Side-chain changes in a minibinder against a Nocardia vinacea nuclear transport factor 2 family protein

The starting design was a helical minibinder of 70 residues that could not be placed on its target with confidence. The target was a nuclear transport factor 2 family protein from Nocardia vinacea, or possibly one domain of it. All structures and changes in binding described here were computed, and none was measured.

Target sequence: MSSANLDDFISDYFGMWNEADEGKRHAAIEAMWADAAAFHISPAGASFAGVPDIRANIDRVNKQNIQEAGFRFRHVNTVANHDSVALQWEMVDGSDQVVGAGRDFILRGADGRMNAVYMFMGL

Starting binder sequence: MTPKELMKKYGSKKASKLAEKMLEDYKKEPLETAAKNYTKDEIKAVAVWFPGTEAGEVAEKLLEVKEKKQ

In silico complex, binder last:
Amino acid sequence: MSSANLDDFISDYFGMWNEADEGKRHAAIEAMWADAAAFHISPAGASFAGVPDIRANIDRVNKQNIQEAGFRFRHVNTVANHDSVALQWEMVDGSDQVVGAGRDFILRGADGRMNAVYMFMGL
Amino acid sequence: MTPKELMKKYGSKKASKLAEKMLEDYKKEPLETAAKNYTKDEIKAVAVWFPGTEAGEVAEKLLEVKEKKQ
């Protein structure tokens, strides 16, 4: 996937995190993550390997933060460098007040699916 | 406080600093001692922000200790 599709990737990435419908969210996860992907979160000390564990974590975040709390993730800024993506996000409430923020470093494979995500919460 | 209220009071930056401290304390001292370093709300904020992580699991353990002293 070329950098010309970066806007589509960004839209799909946030769509995946924000989607409250389990079926649609799971389809997005399967489409976006490589089978043997890894997901690492700082500073909380979490790592998830493979789609089932990554999906379980995304499901927990979605249930608590999107569905129950009514928050959503929004894009702040993204820069691509070849197959890597540096992405900045905020989590906002229903009045667009910021309740969280972070930065993700994403490594994509030749097929455009994510091989690894390093999420830096609070940065 | 509700999870939403906790997340608004303790934004991810504060919760991240608390998580880092709690993980450090957990490695070097007993749960009962570590729990005294934080309020219930601080512990809950870490659990709410970081579910399914090492810090979130530590926060759940600290909260359990804190609530048994009631």

Each candidate was made by changing the reference, the best binder up to that point, and was compared with it.

(1) Ser16Thr changed a residue in helix 2, whose contacts were unknown in the unsettled starting pose. Next to the reference, the variant was predicted to bind better, and it became the new reference. Thr16 hydrogen-bonded to the backbone of target Met121. Threonine keeps the hydroxyl of serine and adds a methyl group, which may have helped orient it toward the target.

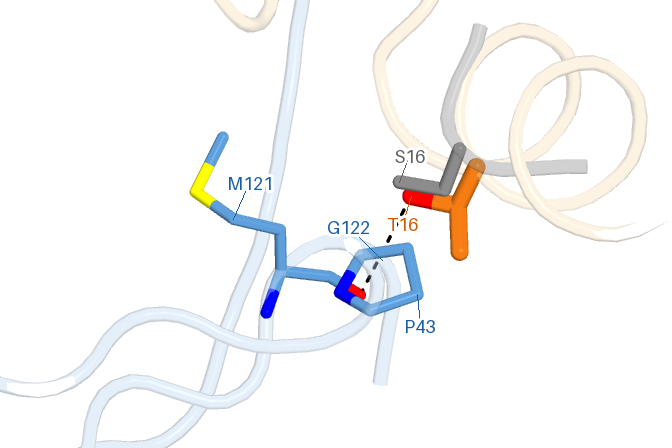
Ser16Thr is shown with target Pro43, Met121 and Gly122, with the old side chain in gray, the new one in orange and target residues in blue. Here and below, any dashes link polar atoms that lie close in one sampled model; the text follows the consensus of the predictions, so the two can differ.

(2) Pro51Ser replaced a loop proline that rested against target Arg60. The target was predicted to find this candidate a tighter partner, and the change was kept. Ser51 only grazed target Arg60 and Gln64, so direct contacts did not explain the gain. Removing the proline ring may have let the loop adapt to this polar target helix.

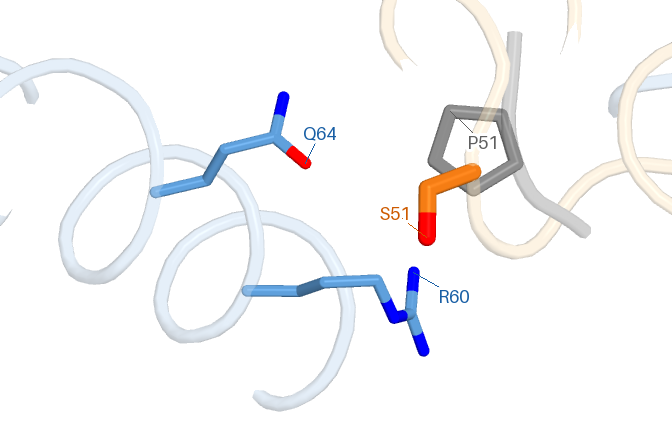
Pro51Ser is shown with target Arg60 and Gln64.

(3) Lys13Pro replaced a helix 2 lysine that lay against target Gly122. The computed verdict for binding was severe impairment, and Lys13 was retained. The candidate had no reliable placement. Proline lacks a backbone amide hydrogen and may have distorted this target-facing part of the helix.

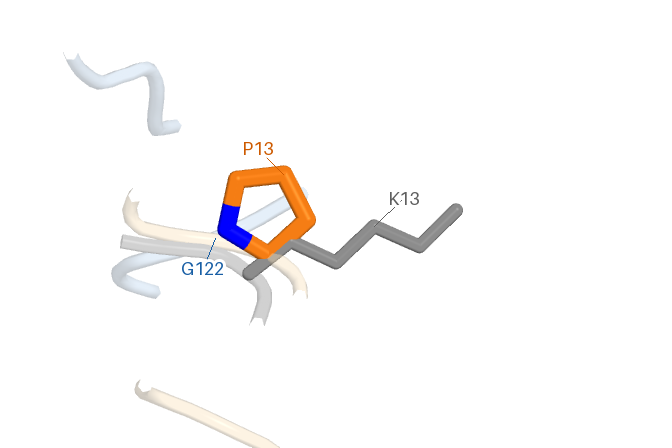
Lys13Pro is shown with target Gly122.

(4) Val48Phe changed a helix 4 residue whose backbone hydrogen-bonded to target Gln64. Placed in the reference, it shifted predicted binding unfavorably and was dropped. The complex was no longer modelled with confidence. The valine had made its contact through the main chain, so the likeliest explanation was that an aromatic ring fitted poorly nearby.

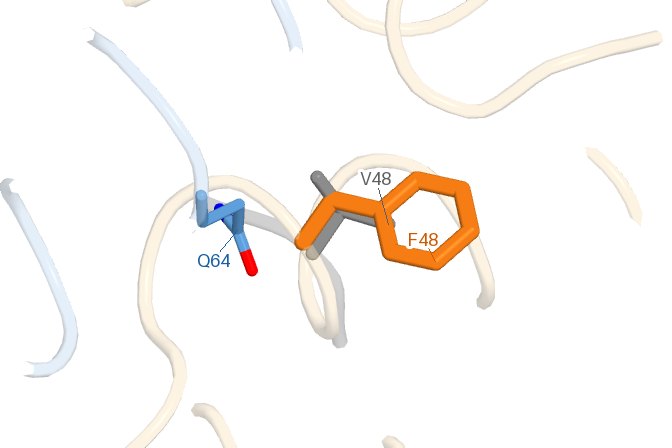
Val48Phe is shown with target Gln64.

(5) Ser12Leu/Val48Leu/Phe50Tyr altered helices 2 and 4. Ser12 had touched target Gly100 and hydrogen-bonded to the backbone of target Ala101. Val48 had made its backbone bond to target Gln64, and Phe50 had packed against target Pro43 and Met121. Following these changes, the binder was expected to bind much more tightly, and all were carried forward.

The pose shifted. Leu12 now lay against target Pro43 and Met121, and the backbone of Leu48 bonded to target Asn65. Tyr50 contacted target Ala44 and Met121 and hydrogen-bonded to the Ala44 backbone. In helix 1, binder Pro3 took over target Ala69 and Phe71 from binder Lys4, which moved to target Asp93. Better coverage of a nonpolar patch and the added tyrosine hydroxyl plausibly helped, although no single change could be credited.

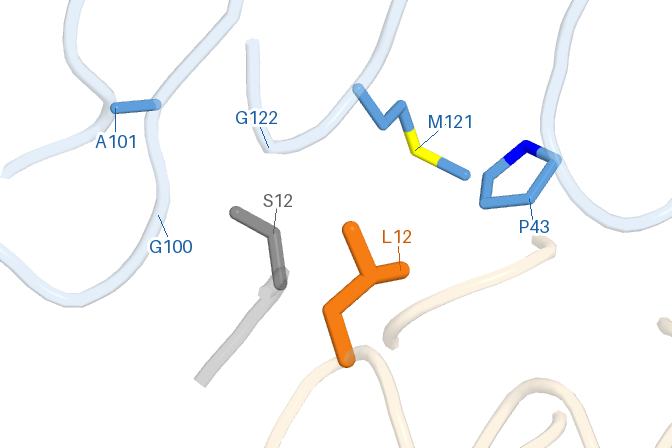
Ser12Leu is shown with target Pro43, Gly100, Ala101, Met121 and Gly122.

(6) Lys4Arg/Gly11Pro changed helix 1 and the following loop. Lys4 had formed a salt bridge with target Asp93 and also touched target Gln97 and Val99, whereas Gly11 had no lasting contact. The modelled interaction strengthened, and this candidate became the reference. Arg4 kept the salt bridge and the Val99 contact, Pro11 made no steady contact, and binder Ser51 lost a hydrogen bond to target Asn65. The contacts offered no clear explanation; arginine may have paired better with the carboxylate, or proline may have stiffened the loop.

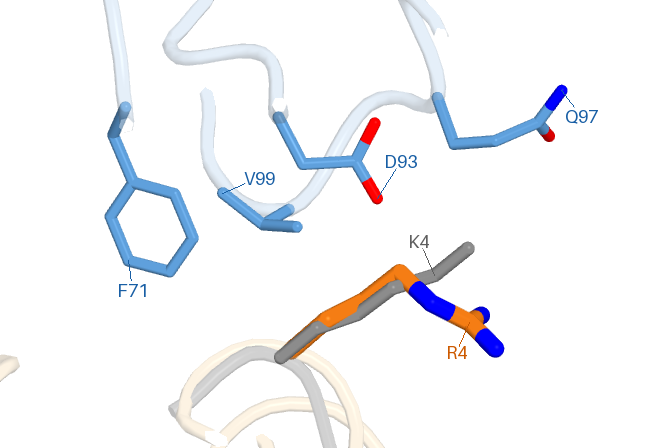
Lys4Arg is shown with target Phe71, Asp93, Gln97 and Val99.

(7) Leu48His replaced the leucine whose backbone bonded to target Asn65. Compared with the reference, the variant was predicted to bind far worse and was set aside. The backbone bond returned to target Gln64 as the pose shifted. Binder Arg4 gave up its salt bridge to target Asp93 and displaced binder Pro3 from target Ala69 and Phe71. This resembled the arrangement before candidate 5, suggesting that the side chain at position 48 influenced how the whole binder sat.

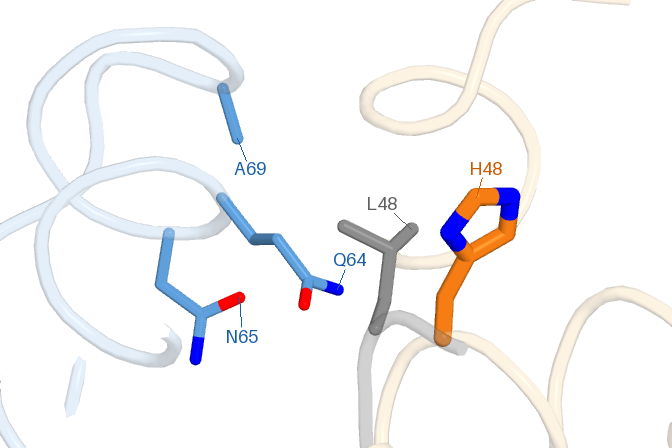
Leu48His is shown with target Gln64, Asn65 and Ala69.

(8) In Leu12Ala/Ala19Ser/Leu48Phe, the original Leu12 had covered target Pro43 and Met121, Ala19 in helix 2 had no steady contact, and Leu48 had bonded through its backbone to target Asn65. The calculation made this a much looser partner for the target, and the reference stood. No dependable pose emerged. Lost nonpolar contact at position 12 and the ring at position 48, already unfavorable in candidate 4, were both plausible causes.

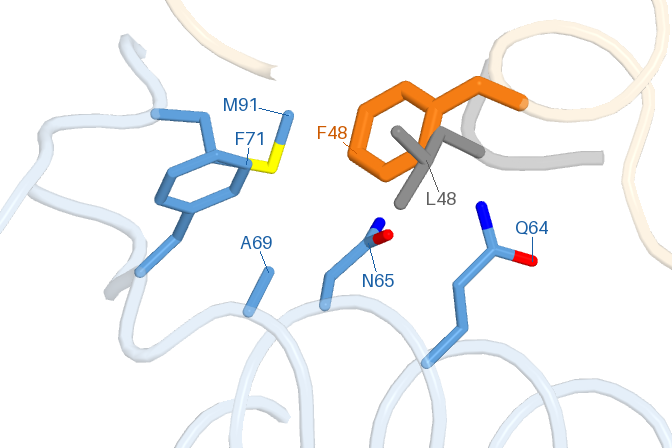
Leu48Phe is shown with target Gln64, Asn65, Ala69, Phe71 and Met91.

(9) Pro3Met/Ser51Pro/Glu60Ala changed several contact residues. Pro3 had rested on target Ala69 and Phe71. Ser51 had touched target Val61 and hydrogen-bonded to target Gln64 and the backbone of target Arg60. Glu60, in binder helix 5, had formed a salt bridge with target Arg60 and a hydrogen bond to target Gln64. The predicted result was a large impairment, and none of the changes was kept.

In a shifted pose, Met3 touched target Gln64, Glu68 and Ala69, Pro51 merely leaned on target Arg60, and Ala60 had no persistent contact. Binder Lys8 gained a salt bridge to target Asp93, but binder Met7 left target Met91 and Val99. Removing the polar partners of the target helix probably contributed, though the effects were not separated.

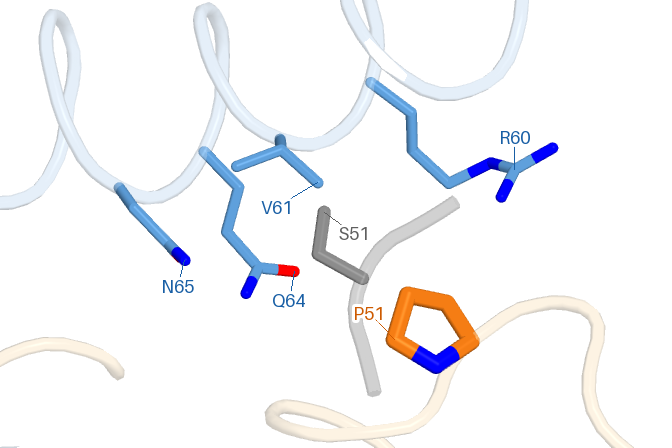
Ser51Pro is shown with target Arg60, Val61, Gln64 and Asn65.

(10) Leu12His replaced the leucine lying on target Pro43 and Met121. In the reference, this change moved computed binding sharply in the unfavorable direction and was discarded. The binder could not be positioned reliably. A flat, polar imidazole was presumably a poor substitute for leucine against these nonpolar side chains.

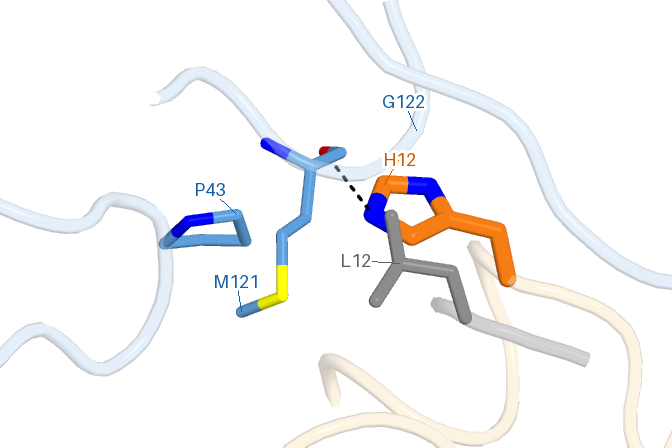
Leu12His is shown with target Pro43, Met121 and Gly122.

(11) Lys14Glu/Thr33Glu changed residues in helices 2 and 3, neither in steady contact with the target. Afterward, the binder was expected to bind about as tightly as the reference, which was left unchanged. Neither glutamate engaged the target, so the added negative charge apparently mattered little at these sites.

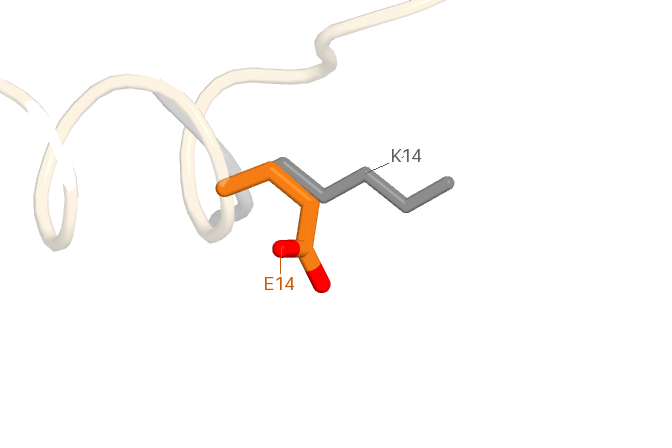
Lys14Glu is shown, with no target residue near enough to be drawn.

(12) Leu12Lys/Leu48Ile/Tyr50Glu replaced Leu12 on target Pro43 and Met121, Leu48 with its backbone bond to target Asn65, and Tyr50 on target Ala44 and Met121. The predicted interaction weakened greatly, and the candidate was not pursued. Its placement was uncertain. Putting charges against a nonpolar patch was the likely cost, and the effect of isoleucine could not be judged separately.

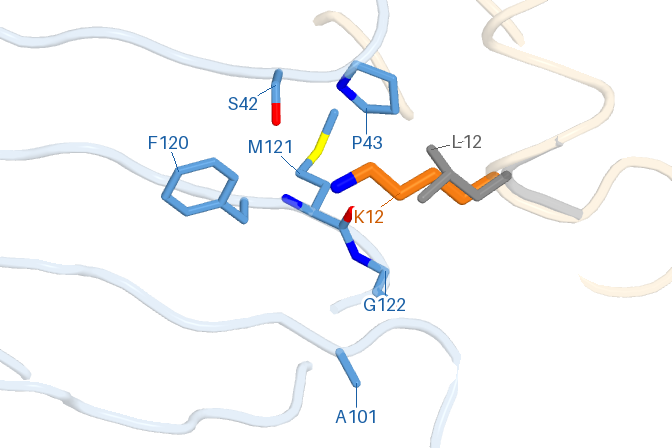
Leu12Lys, with the variant laid onto the earlier design's pose, is shown with target Ser42, Pro43, Ala101, Phe120, Met121 and Gly122.

(13) Leu48Glu/Ser51Asp replaced Leu48, backbone-bonded to target Asn65, and Ser51, which contacted target Arg60, Val61 and Gln64. Beside the reference, the variant bound far worse in the prediction and was rejected. Asp51 formed a salt bridge with target Arg60, but the pose shifted much as in candidate 7. The backbone of Glu48 bonded to target Gln64, binder Pro3 left target Ala69 and Phe71, and binder Arg4 lost its salt bridge to target Asp93. The new ion pair evidently did not compensate.

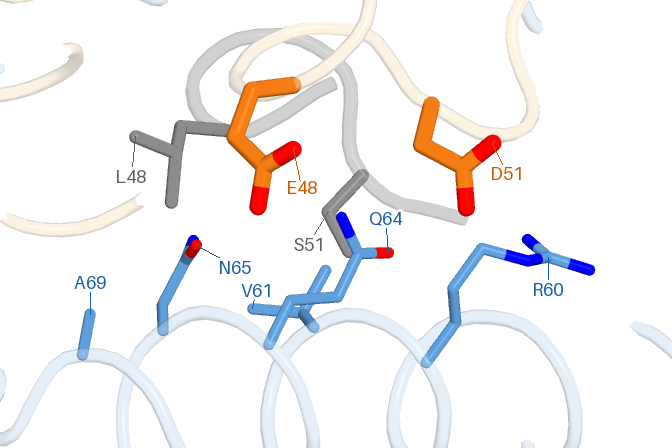
Leu48Glu/Ser51Asp is shown with target Arg60, Val61, Gln64, Asn65 and Ala69.

(14) Asn37His changed a helix 3 residue with no regular target contact. The target was predicted to find it an essentially unchanged partner, and the reference remained. His37 also made no steady contact, consistent with a position outside the interface.

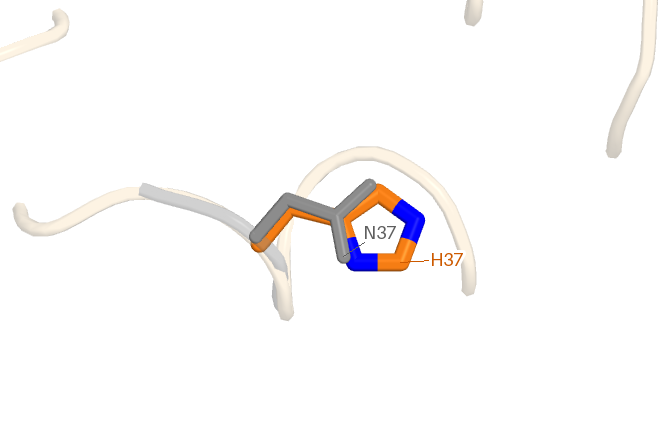
Asn37His is shown, with no target residue within drawing range.

(15) Leu12Asp changed the helix 2 residue packed against target Pro43 and Met121. The modelled verdict was a large impairment, so leucine was retained. No trustworthy pose was obtained. A short, charged side chain probably covered the nonpolar patch poorly and was costly to bury there.

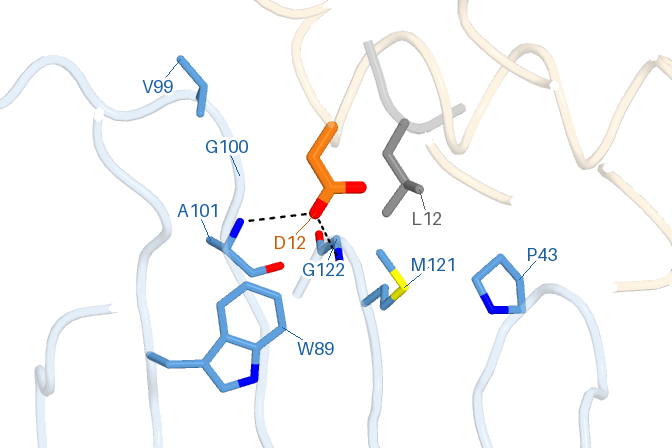
Leu12Asp is shown with target Pro43, Trp89, Val99, Gly100, Ala101, Met121 and Gly122.

(16) Pro3His/Arg4Leu/Ser51Ala replaced Pro3 on target Ala69 and Phe71, Arg4 on target Asp93 and Val99, and Ser51 beside target Arg60, Val61 and Gln64. Together they shifted predicted binding very unfavorably and were dropped. The binder had no well-defined position. Leucine could not form the salt bridge and alanine lacked the serine hydroxyl, but the loss could not be assigned to one change.

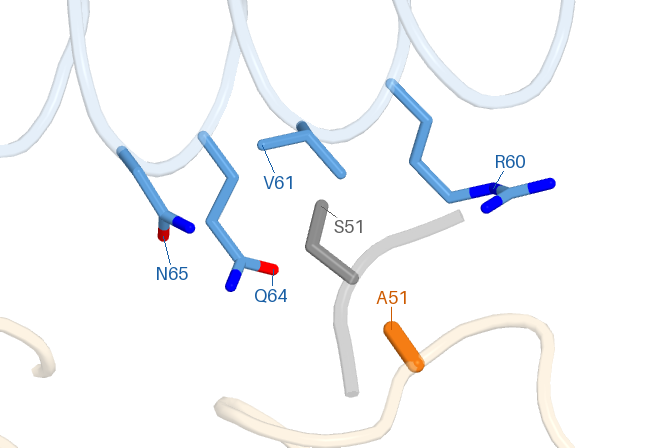
Ser51Ala is shown with target Arg60, Val61, Gln64 and Asn65.

(17) Ala47Ile enlarged a helix 4 residue that just brushed target Gln64. The resulting binder was expected to bind about as tightly as the reference, and the change was not adopted. Ile47 packed against target Gln64, while binder Ser51 traded its hydrogen bonds to target Arg60 and Gln64 for bonds to target Asn57 and Asn65. The gains and losses may have cancelled.

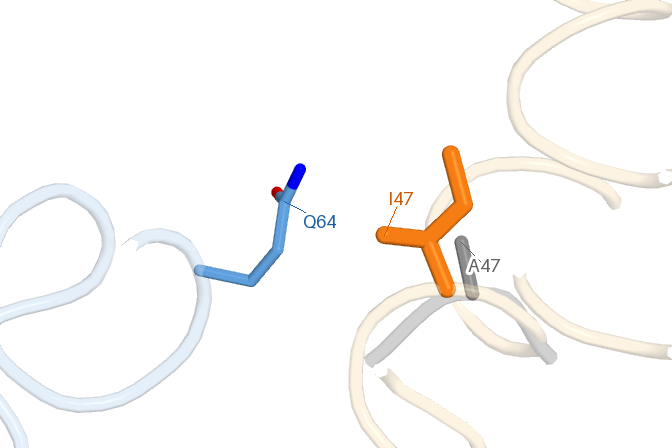
Ala47Ile is shown with target Gln64.

(18) In Tyr26Lys/Asn37His/Glu60Asp, neither Tyr26 in helix 2 nor Asn37 had a lasting contact, while Glu60 had paired with target Arg60 and hydrogen-bonded to target Gln64. The computed interaction strengthened, and the candidate became the reference. Asp60 kept both interactions, and Lys26 and His37 did not engage the target, so the contacts left the gain unexplained. Since Asn37His alone had been neutral, the shorter acid or an indirect effect of Lys26 was the likelier source.

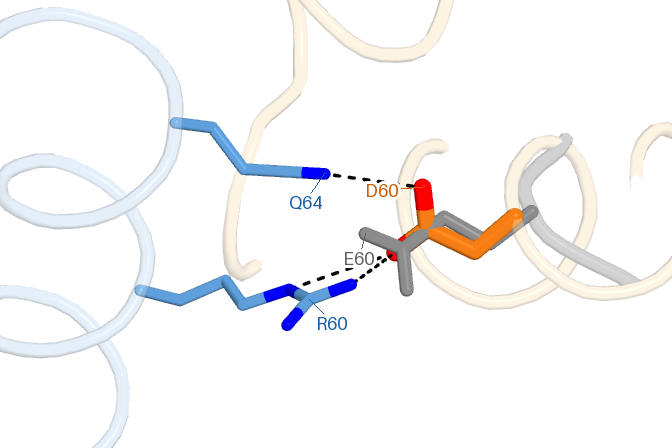
Glu60Asp is shown with target Arg60 and Gln64.

(19) Tyr50Leu replaced the tyrosine that packed against target Ala44 and Met121 and hydrogen-bonded to the Ala44 backbone. Relative to the reference, the variant was predicted to bind far worse, and tyrosine was kept. Leu50 touched only target Ala44, which binder Thr16 no longer contacted. Binder Ser51 exchanged its bonds to target Arg60 and Gln64 for one to target Asn65. Leucine apparently lacked both the reach to Met121 and the hydroxyl for the backbone bond.

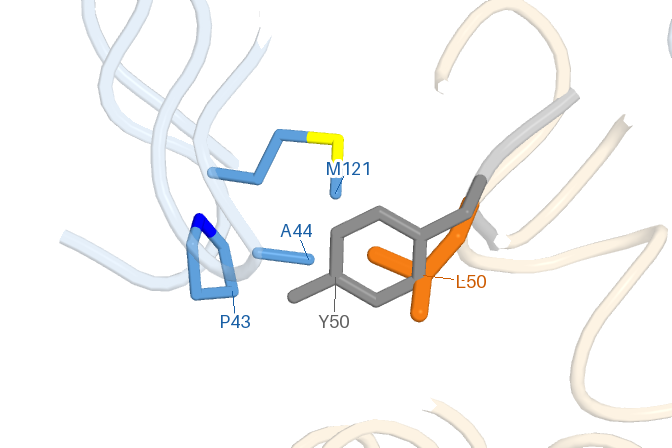
Tyr50Leu is shown with target Pro43, Ala44 and Met121.

Candidate 18 was the best design overall, with a confidently modelled interface and far better predicted binding than the start. It carried Lys4Arg/Gly11Pro/Ser12Leu/Ser16Thr/Tyr26Lys/Asn37His/Val48Leu/Phe50Tyr/Pro51Ser/Glu60Asp.

Final binder sequence: MTPRELMKKYPLKKATKLAEKMLEDKKKEPLETAAKHYTKDEIKAVALWYSGTEAGEVADKLLEVKEKKQ

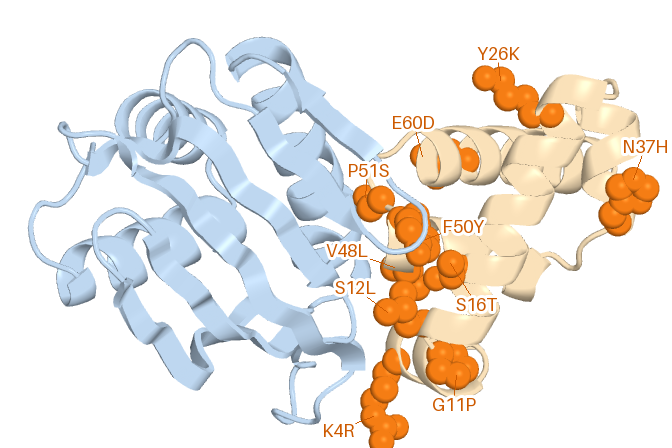
The final complex is shown with the target in pale blue, the binder in pale orange and the side chains that differ from the start as orange spheres.

The predictions favored nonpolar coverage of target Pro43, Ala44 and Met121, supplied by leucine at binder position 12, threonine at 16 and tyrosine at 50, whose hydroxyl could also reach the target backbone. Along the target helix bearing Arg60, Gln64 and Asn65, they favored leucine at binder position 48, a small hydrogen-bonding serine at 51 and an acid at 60. In binder helix 1, the favored pose placed Pro3 on target Ala69 and Phe71, a positive side chain at 4 against target Asp93, and Met7 on target Phe71, Met91 and Val99. Binder Trp49, Gly52 and Thr53, which were never varied, completed the interface at target Gly100, Asn57 and Ala46/Phe48, respectively.

Single changes argued against histidine or aspartate at binder position 12, proline at 13, phenylalanine or histidine at 48 and leucine at 50. Combined changes also cautioned against stripping the polar groups from positions 4, 51 and 60. Overall, the predictions favored preserving the pose that engaged all these regions together over adding an isolated contact.